User: This starting design is a nanobody against human ferredoxin-fold anticodon-binding domain-containing protein 1 (FDXACB1). How does it sit?

Target: LYPPCYVHDVSFWIDQKKGFDELEFHTVARAVSQDTIISIQFLSRFQHPKTQQVSLCYRLTYQTCDKALTQQQVASMQSQFRKEIQQHLYVIPR

Starting design: QVQLQESGGGLVQPGGSLRLSCAASGFTFSSYYMYWVRQAPEKGLEWVSTISSSGSTIYYKDSVKGRFTVSRDNAKNTLYLQMNSLKPEDAAQYYCARDTYTYTVEGSTRTATWTFDYRGQGTQVTVSS

Structure prediction before any mutation:
Amino acid sequence: LYPPCYVHDVSFWIDQKKGFDELEFHTVARAVSQDTIISIQFLSRFQHPKTQQVSLCYRLTYQTCDKALTQQQVASMQSQFRKEIQQHLYVIPR
Amino acid sequence: QVQLQESGGGLVQPGGSLRLSCAASGFTFSSYYMYWVRQAPEKGLEWVSTISSSGSTIYYKDSVKGRFTVSRDNAKNTLYLQMNSLKPEDAAQYYCARDTYTYTVEGSTRTATWTFDYRGQGTQVTVSS
Repeated sequence: LYPPCYVHDVSFWIDQKKGFDELEFHTVARAVSQDTIISIQFLSRFQHPKTQQVSLCYRLTYQTCDKALTQQQVASMQSQFRKEIQQHLYVIPR
Repeated sequence: QVQLQESGGGLVQPGGSLRLSCAASGFTFSSYYMYWVRQAPEKGLEWVSTISSSGSTIYYKDSVKGRFTVSRDNAKNTLYLQMNSLKPEDAAQYYCARDTYTYTVEGSTRTATWTFDYRGQGTQVTVSS
């Protein structure tokens, strides 16, 4: 049996005045997932043509070697991650 | 040349305490997030704690929360890990690390993977009954 692998995307508007700290973004992902996110892929940057707001999109891959993750566990981690980046990175989820 | 040197490890009984130190040189210490990681025999490196450049944001692995405290003194270029209520499962070689990520770029996308390229020689923590 192979452990399942879950992929979730996250998109958010950044606070251009404070900037976006990508190292902190990766740090929050590790802490919330307790090391179950094995890769983070930057997908895209979008700048809204009217408001000039910038959004970023990342892809998170969840997998462990020693325990099978459930869809519910991953969904809970993803939900908590979205809350934490809002608090620590001052982003607004899309 | 980046240098990190850990110290303060030793042998303790379960429930005991140790304070690890990491002396940094060769870079602007106050500008970098710092990490504690550990490695038990025949296991991979395990993240333990992260502290932001100013020390204002701190994260811990769940299994050490409430027992370990990370801190830094940017004037002395030193990172600390206070370990209380030590358990046998905490026994490991402990390393301090800077910049734990590398990026792989493929076209317009990039993928971050965890690395510990900038770390010291480590200090051994042994917990015996």

Advisor: It has no reliably predicted placement on the target. Every structure here, and every gain, loss or tie, is a computed estimate rather than a measurement. Residues are numbered sequentially along each chain, not by an antibody scheme.

User: Is binding lower or higher after Y101N, Y103H and W114S in the binder's CDR3?

Advisor: Predicted to be lower. Large aromatics become smaller, polar side chains, possibly removing useful packing surface, but neither design settles clearly enough to tell. The start remains the running best.

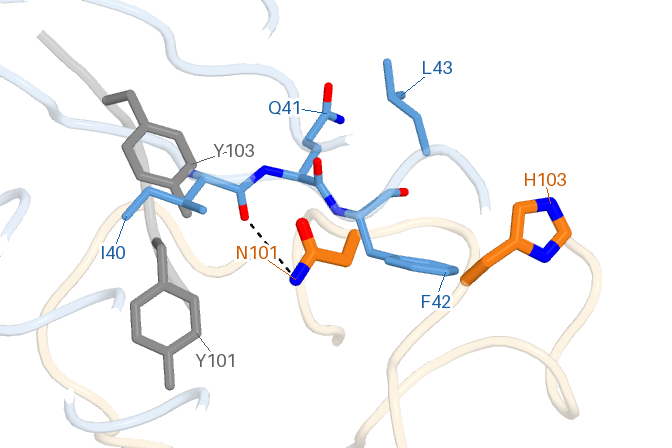
Y101N and Y103H near target I40 to L43, with the old binder overlaid on the new pose, old side chains gray, new ones orange and target residues blue. These views use one predicted model apiece and draw its polar contacts as dashes; the description keeps to bonds found in a majority of the models.

User: Tighter or looser binding after A112Y in CDR3?

Advisor: Looser, as modelled, so the swap is dropped. Tyrosine may be too bulky here, though the placement is still uncertain.

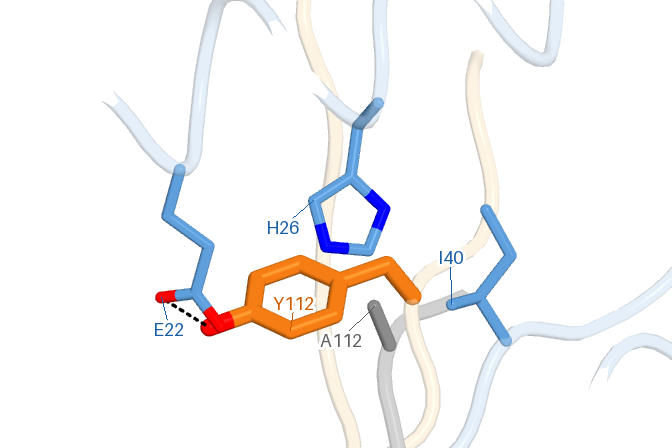
A112Y near target E22, H26 and I40.

User: Is Y33A in CDR1, with V105Y and A112V in CDR3, likely to harm binding?

Advisor: No, it is predicted to help greatly, and this mutant becomes the running best. The binder now has a well-defined position. Its A33 rests against target T27, while its V112 packs against target H26 and I40 and forms a backbone hydrogen bond with I40. Binder Y105 makes no lasting contact. Removing the ring at 33 may let the target helix approach, but no swap can be credited alone.

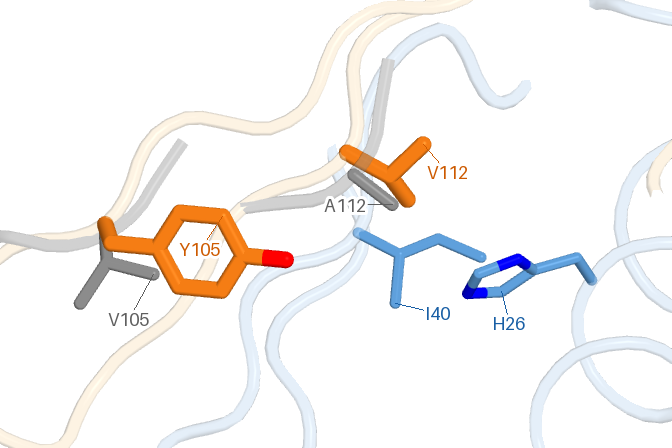
A112V and V105Y, with target H26 and I40.

User: Do S53R in CDR2 and V112A make the binder less effective?

Advisor: No, about equally effective in the prediction, so neither is kept. R53 forms salt bridges with target D21 and E24. A112 keeps the backbone bond but loses valine's packing. Binder W47 gains contact with target A31, Q34 and D35, while binder A33 and S52 lose their hold on the helix, so the changes may cancel.

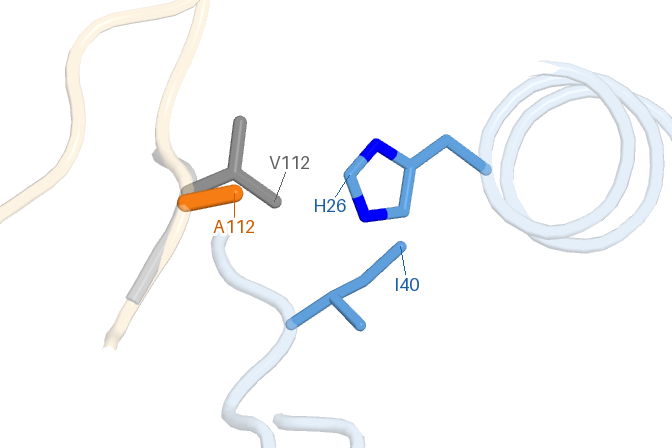
V112A beside target H26 and I40.

User: Is binding lower or higher after T109V, V112A and D117Q, all in CDR3?

Advisor: Slightly lower, by prediction, and the running best stands. V109 packs against target Q41 and L43, and Q117 removes a negative charge near target D35. Binder W47 again gains contacts, but position 112 loses its packing, and binder S52 and S54 lose hydrogen bonds to target E24. Those losses may just outweigh the gains.

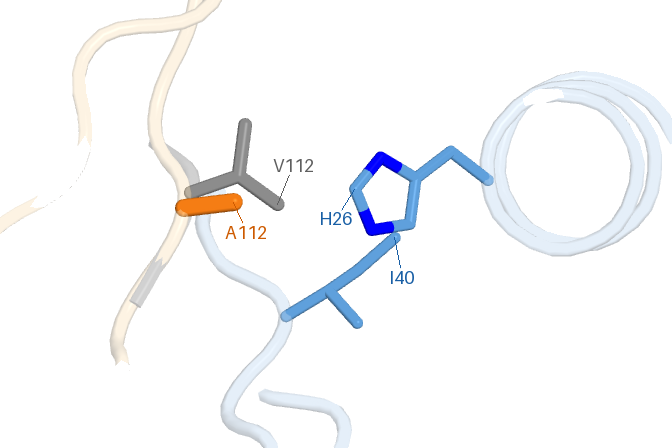
V112A with target H26 and I40.

User: Tighter or looser after S52T in CDR2, with D99Q and R110W in CDR3?

Advisor: Far looser, as computed, and this discarded mutant has no dependable placement. In the running best, D99 and R110 form salt bridges with target R30 and E22 respectively, R110 also pairs with the backbone of target F42, and S52 hydrogen-bonds to target E24. Losing the complementary charges is a plausible cause, though the swaps are not separated.

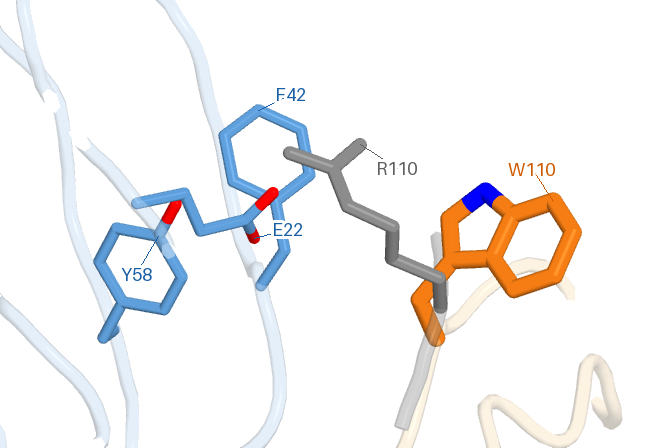
R110W near target E22, F42 and Y58.

User: Are V112A and F116Y in CDR3 likely to be harmful?

Advisor: No, they are predicted to be beneficial, and both enter the running best. F116 has no stable contact, whereas tyrosine's added hydroxyl hydrogen-bonds to target D35. A112 retains its backbone bond. Binder Y35 and W47 gain contacts with target R30 and A31 respectively, as binder A33 and S52 lose theirs. Since the earlier V112A mutants bring no gain, Y116 is the likelier contributor.

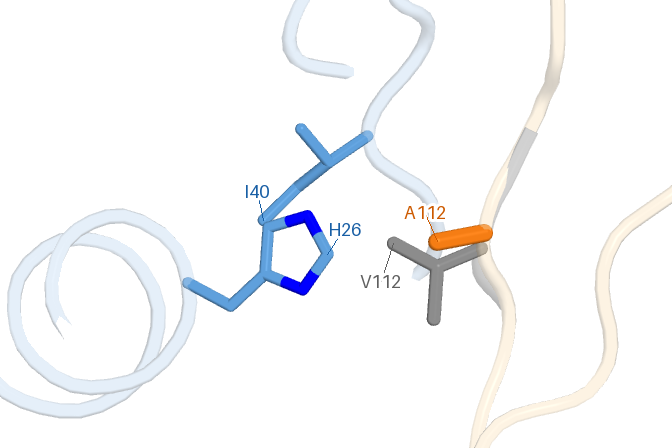
V112A next to target H26 and I40.

User: Do Y101T, T109Q and T113M in CDR3 render the binder less effective?

Advisor: Yes, less effective in the prediction, so none is kept. Y101 lies against target L23, H26 and R30 and hydrogen-bonds to R30, while the smaller threonine only grazes H26. Q109 and M113 preserve their positions' contacts, which points to the missing ring as the likely cost. Binder T57 and Y59 also lose contacts, although binder W114 gains packing against target H26.

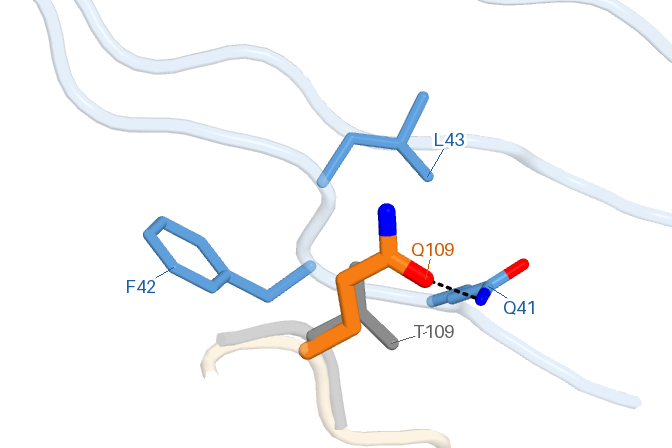
T109Q beside target Q41, F42 and L43.

User: Is binding lower or higher after the framework swap K61A together with T109V?

Advisor: Predicted to be much lower, leaving the running best unchanged. K61 only brushes target Q34, and A61 has no lasting contact. V109 trades a hydrogen bond to target Q41 for packing. Elsewhere, binder Y35, W47 and Y60 lose contacts with target R30, D35 and Q34 respectively, while binder A33, T50 and T111 gain others. The binder may shift, but the local changes do not explain so large a drop.

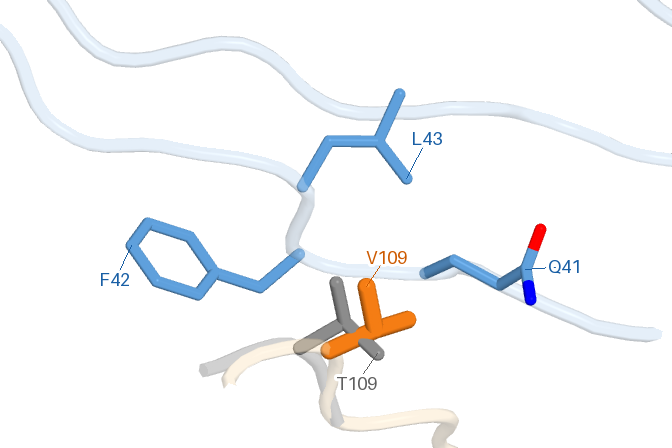
T109V beside target Q41, F42 and L43.

User: Tighter or looser after S52N in CDR2, with T109V and T115S in CDR3?

Advisor: Slightly tighter, as modelled, making this the running best. Asparagine reaches farther than serine and hydrogen-bonds to target E24. V109 packs against target Q41 and L43, and binder T111 takes over hydrogen bonding to Q41. Position 115 has no stable contact either way. T109V also appears in losing mutants, so it cannot be called helpful by itself.

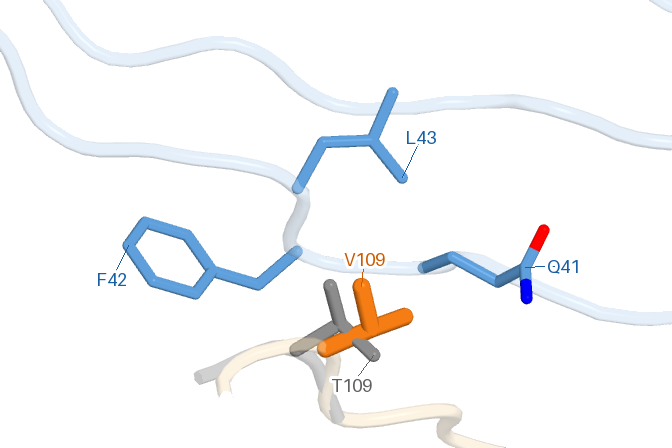
T109V with target Q41, F42 and L43.

User: Are S53K and T57I in CDR2 likely to harm binding?

Advisor: No, they are expected to be neutral, and are not kept. Unlike serine, K53 reaches target D21 for a salt bridge and lies against E24. I57 packs against target V28 and H88 but gives up threonine's hydrogen bond to H88. An exposed salt bridge may add little because water already satisfies both charges.

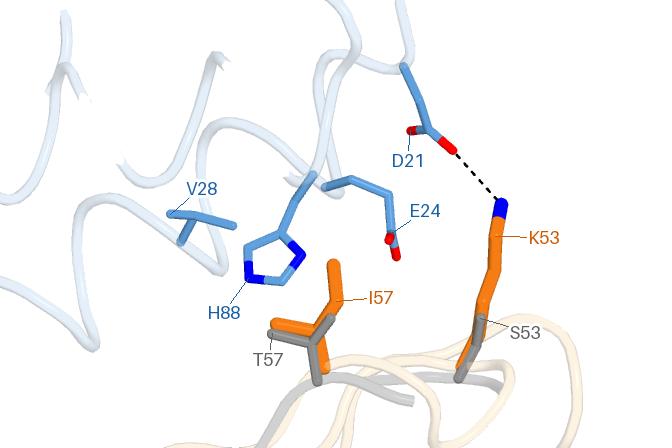
T57I and S53K near target D21, E24, V28 and H88.

User: Do S53K, K61A and the CDR3 swap E106T make the binder less effective?

Advisor: No, predicted binding is about equal, and the running best stays. K53 again pairs with target D21, while binder T57, D62 and Y103 lose contacts. Position 106 has no steady partner before or after. K61A is tolerated here, so losing that lysine seems insufficient to explain the earlier large drop.

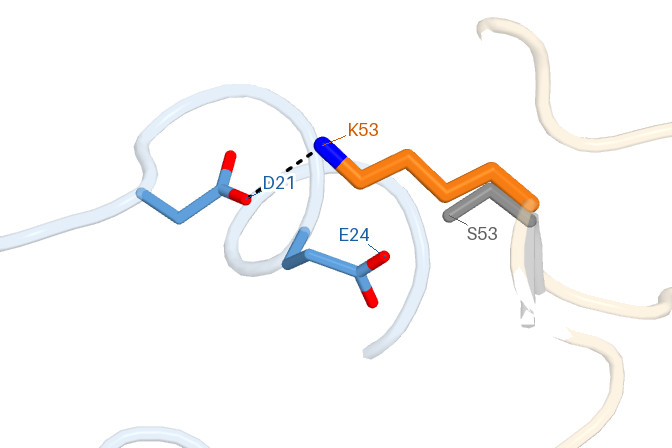
S53K near target D21 and E24.

User: Is binding lower or higher after A33T and D117Q?

Advisor: Neither; it is computed to be essentially the same, and neither swap is kept. Threonine at 33, like alanine, only skims target T27, and position 117 has no lasting contact in either form. Binder Y103 loses its packing against target H26 at little apparent cost.

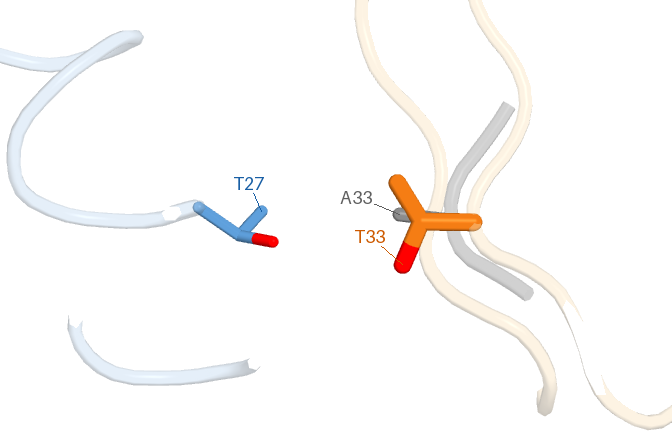
A33T beside target T27.

User: Tighter or looser after T57I alone?

Advisor: Neither, really, in the prediction, so T57 stays. Isoleucine still rests against target H88 without the hydrogen bond, suggesting that this bond is dispensable when packing remains.

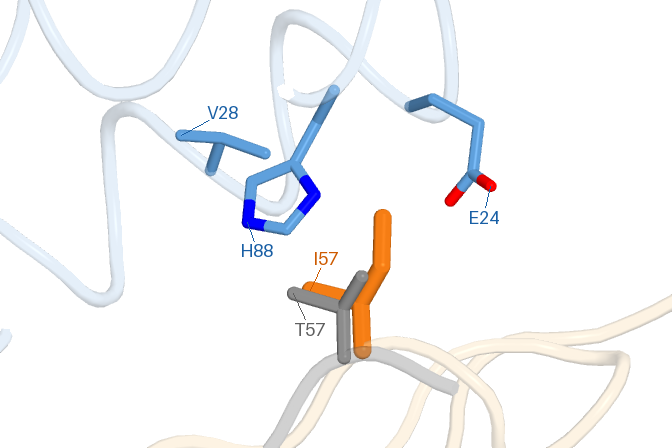
T57I near target E24, V28 and H88.

User: Are S54G in CDR2 and D117Q likely to be harmful?

Advisor: No, they are predicted to be neutral, and are left out. Neither position holds the target before or after. Binder K61 comes near the similarly charged target K67, without an evident penalty.

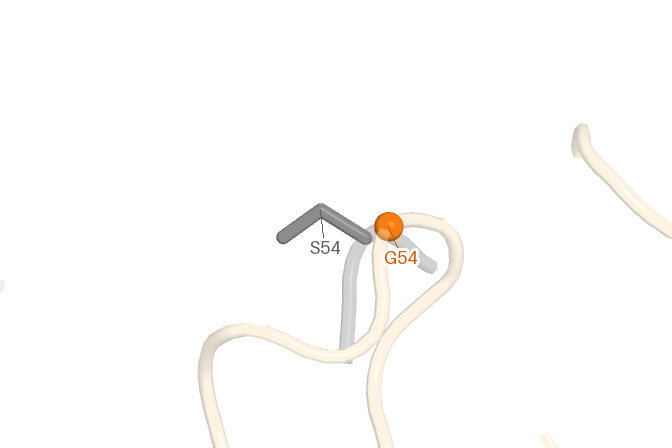
S54G, with no target residue close enough to be drawn.

User: Which design is best overall?

Advisor: The one carrying Y33A, S52N, V105Y, T109V, T115S and F116Y, with position 112 back to alanine. It has a confidently modelled interface and is predicted to bind far better than the start.

Final design: QVQLQESGGGLVQPGGSLRLSCAASGFTFSSYAMYWVRQAPEKGLEWVSTINSSGSTIYYKDSVKGRFTVSRDNAKNTLYLQMNSLKPEDAAQYYCARDTYTYTYEGSVRTATWSYDYRGQGTQVTVSS

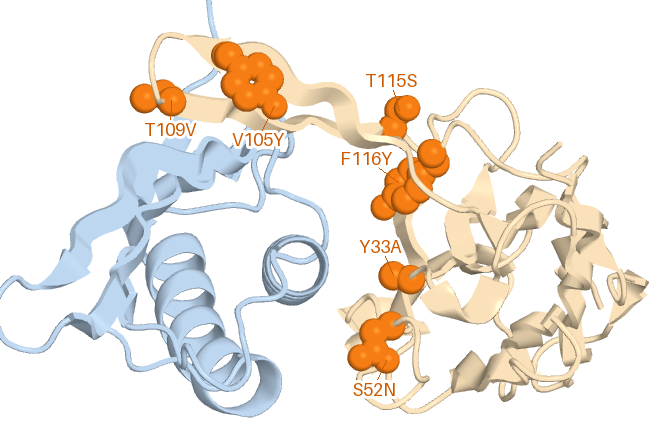
The whole final complex, with the target pale blue, the binder pale orange and side chains that differ from the start as orange spheres.

User: What does this target want from a binder?

Advisor: The predictions favor a CDR3 that runs along the target's strand, with binder R110 and A112 bonding to the backbones of target F42 and I40. They favor complementary charges, binder D99 facing target R30 and binder R110 facing target E22. Large aromatics supply packing, with binder Y101 against the helix at target L23, H26 and R30, and binder W114 across target R30 and I37 to I40.

Around that core, they favor hydrogen-bonding side chains: binder Y116 to target D35, binder Y35 to target R30 and binder N52 to target E24. Binder W47 and Y59 add aromatic cover around target A31, and binder Y60 and D62 hold target Q34.

The predictions favor keeping binder positions 33 and 112 small, and disfavor mutants that strip the CDR3 aromatics or neutralize 99 and 110, though most of that evidence comes from combined swaps. Extra positive charge at 53 or a more hydrophobic residue at 57 brings no predicted gain.